# Reading a nanobody interface, side chain by side chain

The target is a putative quinol monooxygenase from an unclassified Pseudomonas.

Target sequence: MSNAVHLLATLHAHPGHGPTLEAALRQLVPASRAEAGCLQYELHQDRDTPERFYMLEIWRSAAALEHHRQTEHFLRFGREHGHLLANFKLTYHTPLA

Starting nanobody, numbered sequentially like the target: QVQLQESGGGLVQAGGSLRLSCAASGSTFGSSSLGWYRQAPGKEREFVAGINFFQITAYADSVKGRFTISRDNAKNTVYLQMNSLKPEDTAVYYCAVSTRMLDDSQAYTESSFQYWGQGTQVTVSS

All structures and outcomes here are predicted by a model, and none has been measured in an experiment.

## CDR2 and CDR3 on the hydrophobic surface

Problem: Binder F53 in CDR2 rests on target helix residues F74, L75 and G78, while M101 in CDR3 meets target R69, F74 and F88. What happens with F53P and M101F?

Solution: Predicted affinity falls, so the starting design remains the parent sequence, the best so far. F101 adds target L90, but P53 only grazes G78. Lost helix coverage may outweigh the added contact.

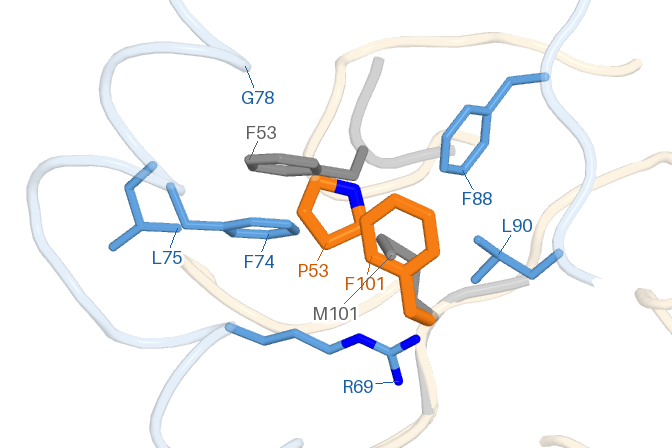
F53P and M101F near target R69, F74, L75, G78 and F88, with old side chains gray, new ones orange and target residues blue. Here and below, any dashes link polar atoms that lie close in one sampled model; some don't hold up in repeat predictions, and the text doesn't count them.

Problem: Binder N52 in CDR2 only brushes target F88, one of M101's partners. How does N52I with M101L fare?

Solution: The calculation favors this variant, which becomes the parent sequence. I52 settles against F88, L101 trades target F74 for L90, and binder I56 gains L85 and F88. Surrounding F88 with aliphatic groups probably helps, though neither replacement can be credited alone.

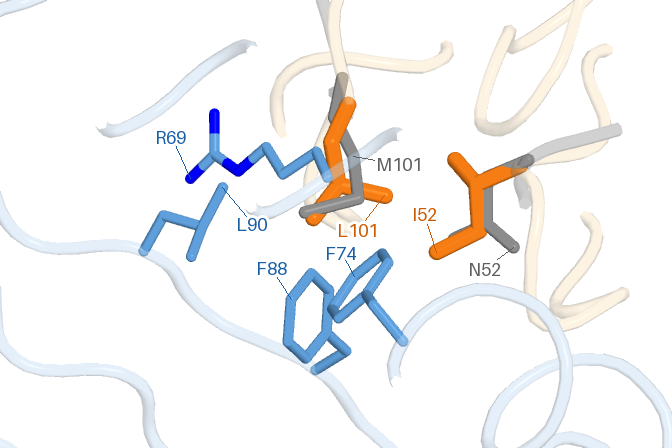
N52I and M101L beside target R69, F74, F88 and L90.

Problem: Binder F54 spans target F74, F77, G78, G82, L85 and F88. D104, in CDR3, hydrogen-bonds to target N87 and the F88 backbone. What do F54H and D104E do?

Solution: They are predicted to impair binding. H54 retains only G78, and E104 loses the hydrogen bonds. A polar ring likely suits the hydrophobic patch poorly, and glutamate may be too long to fit along the strand.

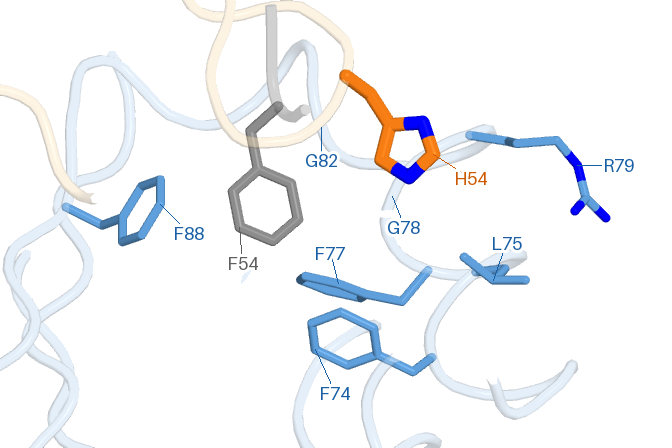
F54H among target F74, F77, G78, G82 and F88.

Problem: Binder I56 in CDR2 lies against target L85, N87 and F88, and L101 against R69, F88 and L90. How do I56M and L101F compare?

Solution: The variant is less likely to bind, by the model. F101 adds F74, but M56 keeps only N87 and binder I52 leaves F88. The cluster around F88 seems to loosen.

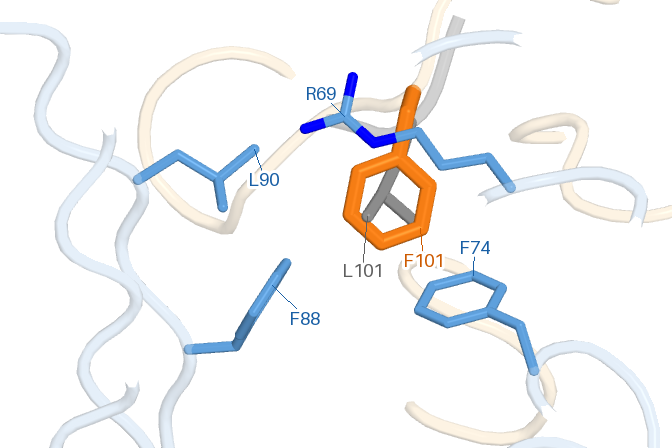
L101F beside target R69, F74, F88 and L90.

Problem: Binder L102 in CDR3 makes only glancing contact with target F88 and L90. What follows from L102Y?

Solution: A predicted loss follows. Tyrosine gets no closer, and binder D104 loses its hydrogen bond to target N87. The larger ring may disturb the loop without adding packing.

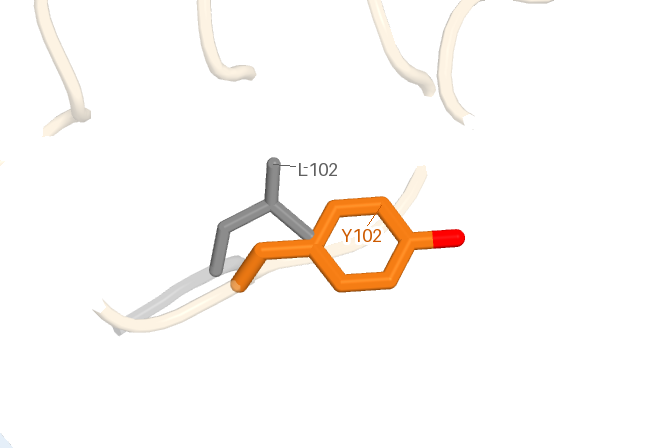
L102Y, with no target residue close enough to be drawn.

## CDR1 and CDR2 along the helices

Problem: Binder S31 in CDR1 hydrogen-bonds to target Q70 and the R69 backbone, while F53 covers F74, L75 and G78. What about S31D with F53L?

Solution: Predicted affinity falls sharply, and the model cannot place the binder with confidence. Aspartate cannot donate a hydrogen bond as serine's hydroxyl does, and leucine lacks a flat face, so either could contribute.

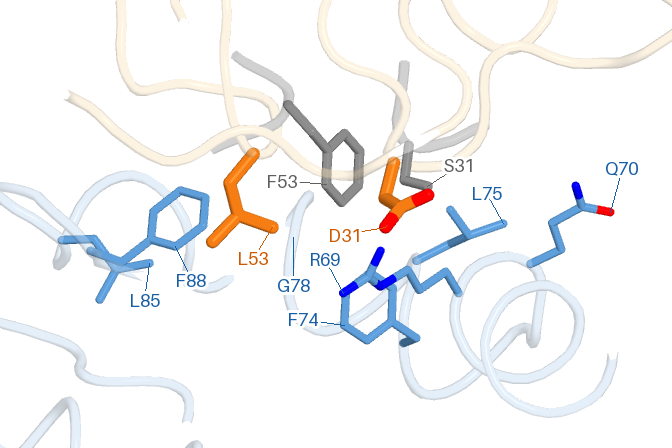
S31D and F53L near target R69, Q70, F74, L75 and G78.

Problem: Binder G30 in CDR1 skims target Q70 and L75, near F53's patch of helix. Do G30N and F53G help or hurt?

Solution: The calculation disfavors them. N30 merely brushes L75, G53 leaves the helix, and binder F54 loses target G78 and G82. The neighboring phenylalanines may hold each other in place.

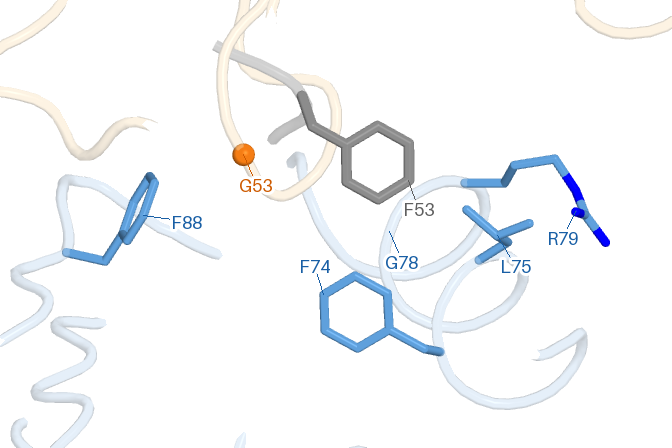
F53G near target F74, L75, G78 and F88.

Problem: Binder S33 in CDR1 has no lasting target contact, whereas F54 reaches from target F74 across to F88. What do S33A and F54L bring?

Solution: They bring a large predicted loss. A33 still has no steady partner, and L54 meets only target R79. Binder hydrogen bonds from S31 to the R69 backbone and from D104 to N87 also vanish, suggesting a widely disturbed fit.

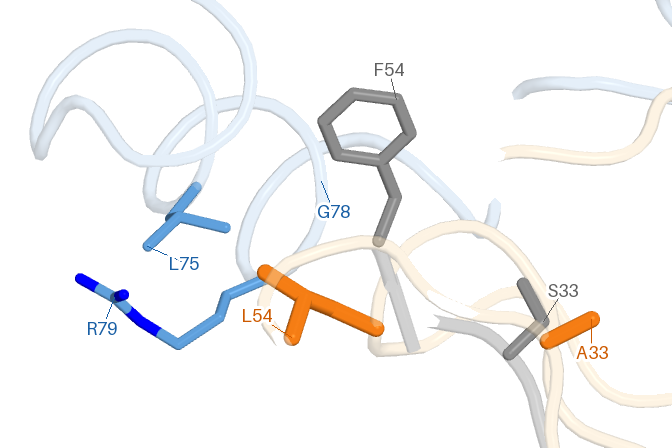
S33A and F54L near target L75, G78 and R79, with the old binder laid onto the new pose.

Problem: Binder F53 lies over target F74, L75 and G78. What does F53L do alone?

Solution: It is predicted to impair binding severely. L53 contacts target F88 instead, while binder F54 loses L85 and F88. Hydrophobicity alone appears insufficient: glycine leaves an exposed stretch of helix that a flat ring can cover. This replacement could explain much of the earlier loss with S31D.

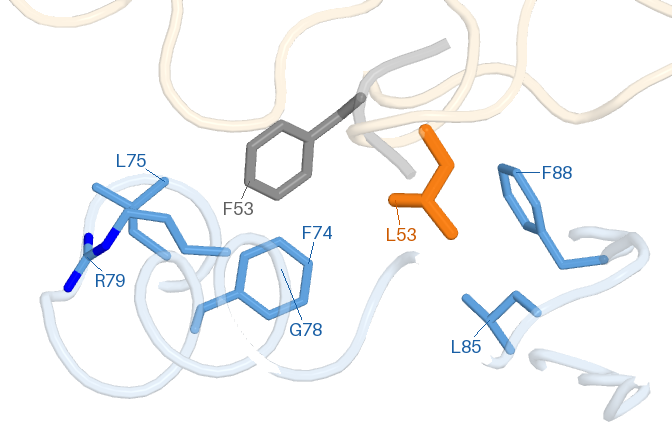
F53L near target F74, L75, G78, L85 and F88.

## Around F88 and the adjoining helices

Problem: Binder I52 and L101 both touch target F88, and L101 also reaches R69 and L90. What is the effect of I52L with L101W?

Solution: The variant is far less likely to bind, by the model. L52 keeps F88, but W101 holds only R69, and the binder shifts, taking F53 off target L75 and G78. Tryptophan may be too bulky here.

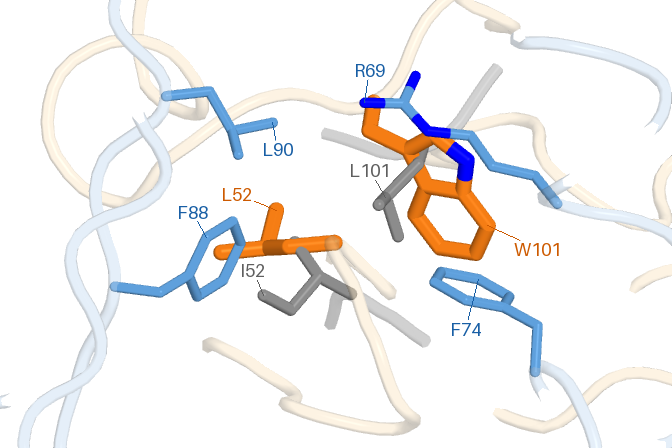
I52L and L101W beside target R69, F74, F88 and L90.

Problem: Binder G30 lightly contacts target Q70 and L75, and I56 covers L85, N87 and F88. What if one grows and the other shrinks, with G30A and I56V?

Solution: Predicted affinity drops. A30 gains firmer contact with L75, but V56 keeps only L85, and binder S31 loses its bond to the R69 backbone. Like methionine, valine seems unable to reproduce isoleucine's fit.

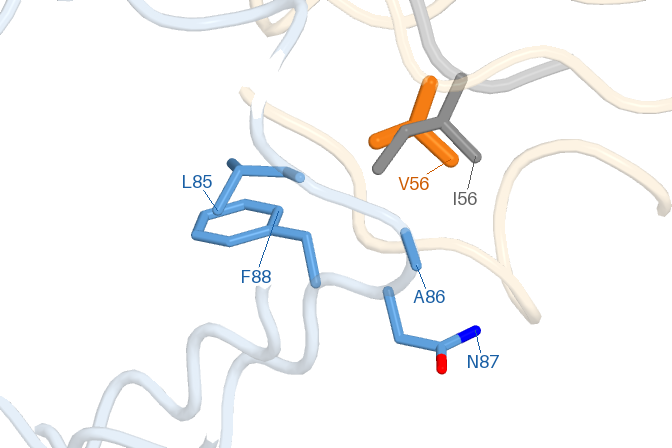
I56V beside target L85, N87 and F88.

Problem: Binder I52 meets target F88, as does L101, which also contacts R69 and L90. Where do I52V and L101S lead?

Solution: They are strongly disfavored by the calculation, which finds no reliable binding position. Both side chains shrink and one turns polar, probably stripping hydrophobic cover from F88.

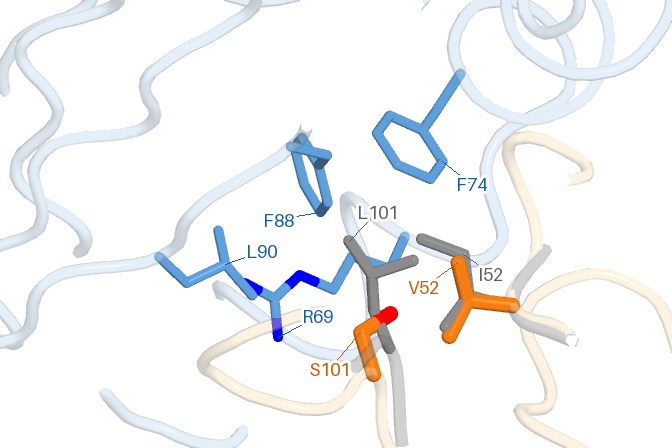
I52V and L101S near target R69, F74, F88 and L90, with the variant laid onto the parent's pose.

Problem: Binder S31 bonds to target R69 and Q70, and F54 fills the patch bounded by F74, F77, L85 and F88. How do S31N and F54I fare?

Solution: The result is a predicted loss. N31 bonds to the target F74 backbone instead, and I54 retains only G78. Binder F53 moves onto F77, L85 and F88, apparently without compensating for the missing ring.

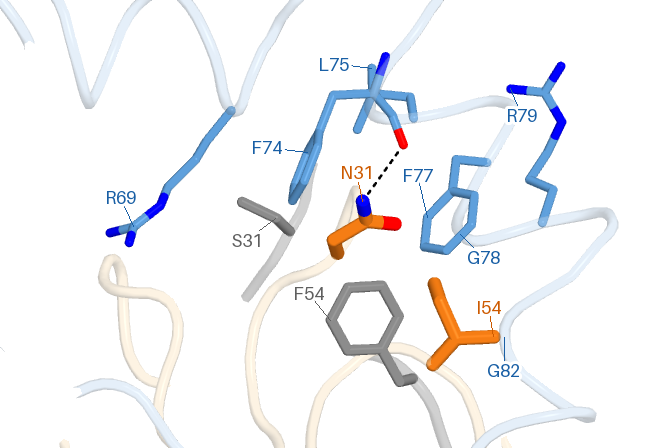
S31N and F54I near target R69, F74, L75, F77 and G78.

Problem: Binder F54 bridges the target helix at F74, F77, G78 and G82 to L85 and F88. What does F54L do by itself?

Solution: Predicted affinity declines. L54 sits against L75, G78 and R79, and binder I52 loses F88. Leucine seems unable to span the patch. The loss is smaller than with S33A included, hinting that binder S33 matters indirectly.

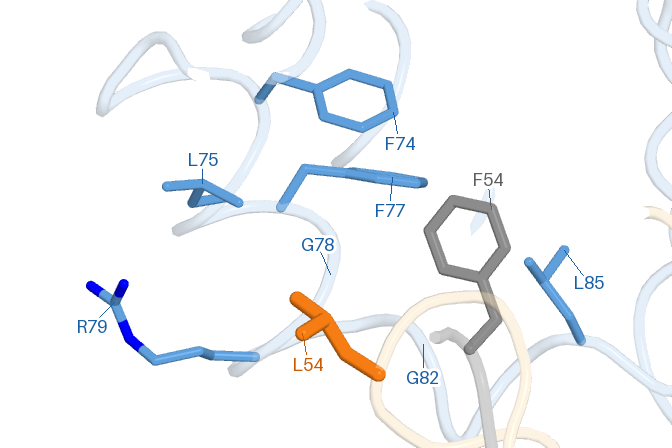
F54L among target F74, L75, F77, G78, R79 and L85.

## The strand and the helix face

Problem: Binder D104 hydrogen-bonds to target N87 and the F88 backbone, and its CDR3 neighbor S105 to K89. What happens with D104S and S105D?

Solution: They are predicted to improve binding, and this variant becomes the parent sequence. S104 preserves the hydrogen bonds, while D105 forms a salt bridge with K89. Moving the negative charge toward the lysine is a plausible reason, though the replacements are not tested separately.

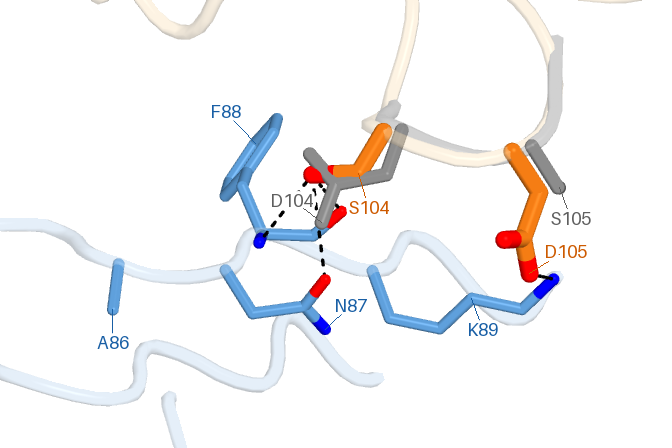
D104S and S105D along target N87, F88 and K89.

Problem: Binder F53 still covers target F74, L75 and G78. How does the flexible side chain of F53M serve?

Solution: The model rates this variant less likely to bind. M53 keeps only F74, again suggesting that this surface needs a broad, flat partner.

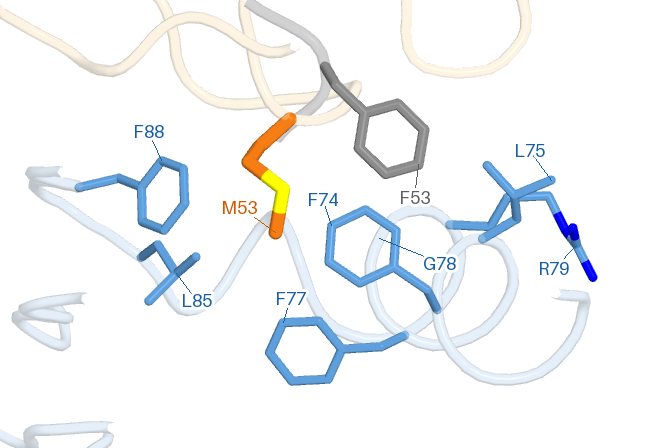
F53M near target F74, L75 and G78.

Problem: Binder L102 grazes target F88, and D105 pairs with K89. What do L102H and D105I do?

Solution: Predicted affinity falls steeply, and no dependable complex emerges. Isoleucine cannot form the salt bridge, and histidine may unsettle the loop, but their shares are unknown.

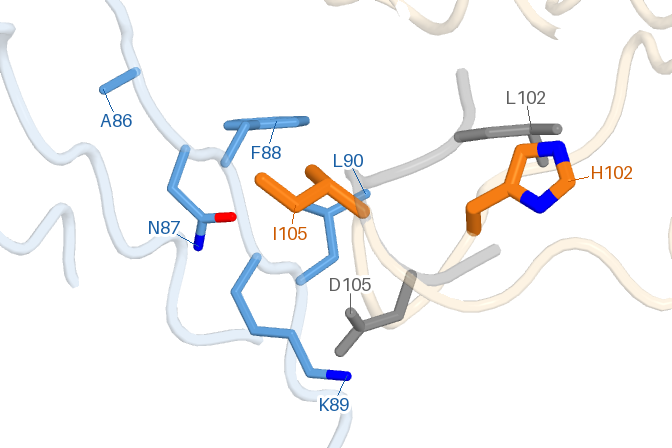
L102H and D105I near target F88, K89 and L90, with the variant laid onto the parent's pose.

Problem: Binder Q55 in CDR2 only skims target G78 and R79. What comes of removing its side chain with Q55G?

Solution: It gives a predicted gain and becomes the parent sequence. G55 has no steady target contact, while binder L101 now reaches F74. Contacts do little to explain this; glycine may ease the CDR2 turn.

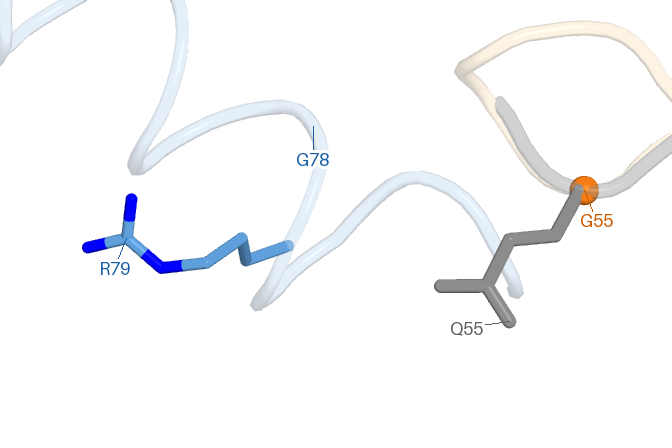
Q55G beside target G78 and R79.

Problem: Binder L101 sits among target R69, F74, F88 and L90. What does L101Q, similar in size but polar, do?

Solution: The calculation heavily disfavors it. Q101 holds no lasting contact, and binder S31 loses its bonds to target R69 and Q70. An amide is probably a poor match for this largely nonpolar site.

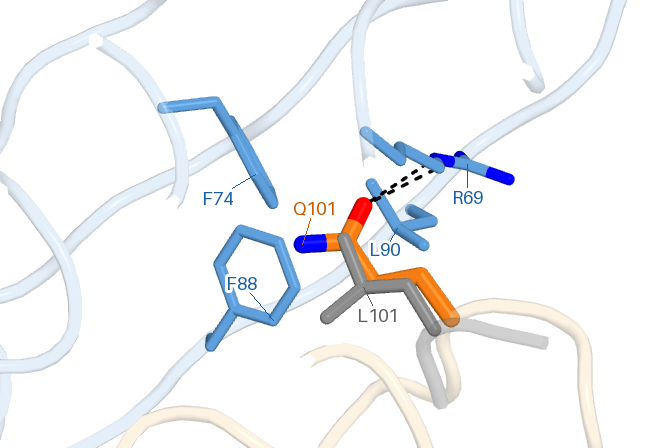
L101Q near target R69, F74, F88 and L90.

## The whole interface

The best design carries N52I, Q55G, M101L, D104S and S105D. Its modelled interface is confident, and it is predicted to bind far better than the start.

Final sequence: QVQLQESGGGLVQAGGSLRLSCAASGSTFGSSSLGWYRQAPGKEREFVAGIIFFGITAYADSVKGRFTISRDNAKNTVYLQMNSLKPEDTAVYYCAVSTRLLDSDQAYTESSFQYWGQGTQVTVSS

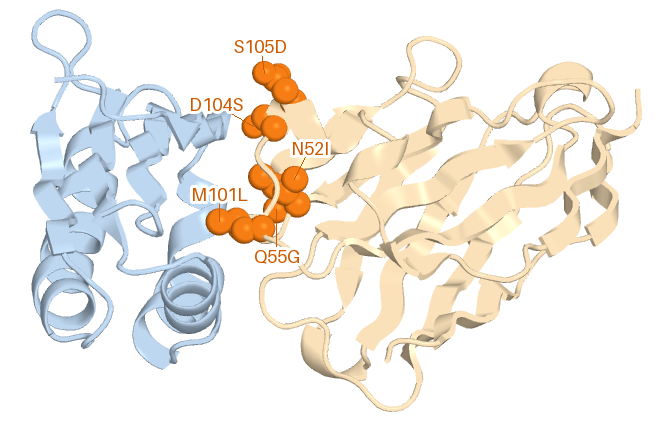
The final complex, with the target pale blue, the binder pale orange and the side chains that differ from the start as orange spheres.

The predictions favor a hydrophobic center with polar edges. Binder F53 and F54 lay flat aromatic rings against the target helix around G78, with F54 extending to L85 and F88. Medium-sized aliphatic side chains at binder I52, I56 and L101 surround target F88.

At one edge, the hydroxyl of binder S31 suits target R69 and Q70. At the other, the small, polar S104 bonds to target N87 and the F88 backbone, while the acidic D103 and D105 pair with K89 and D103 also bonds to the L90 backbone. Glycine is preferred to glutamine at binder position 55.

The predictions argue against replacing either CDR2 phenylalanine, putting a polar residue at binder position 101, or introducing tyrosine at 102. They also disfavor variants with an aromatic ring at 101, a reshaped side chain at 56 or no charge left at 104 and 105, although those changes are seen only alongside others.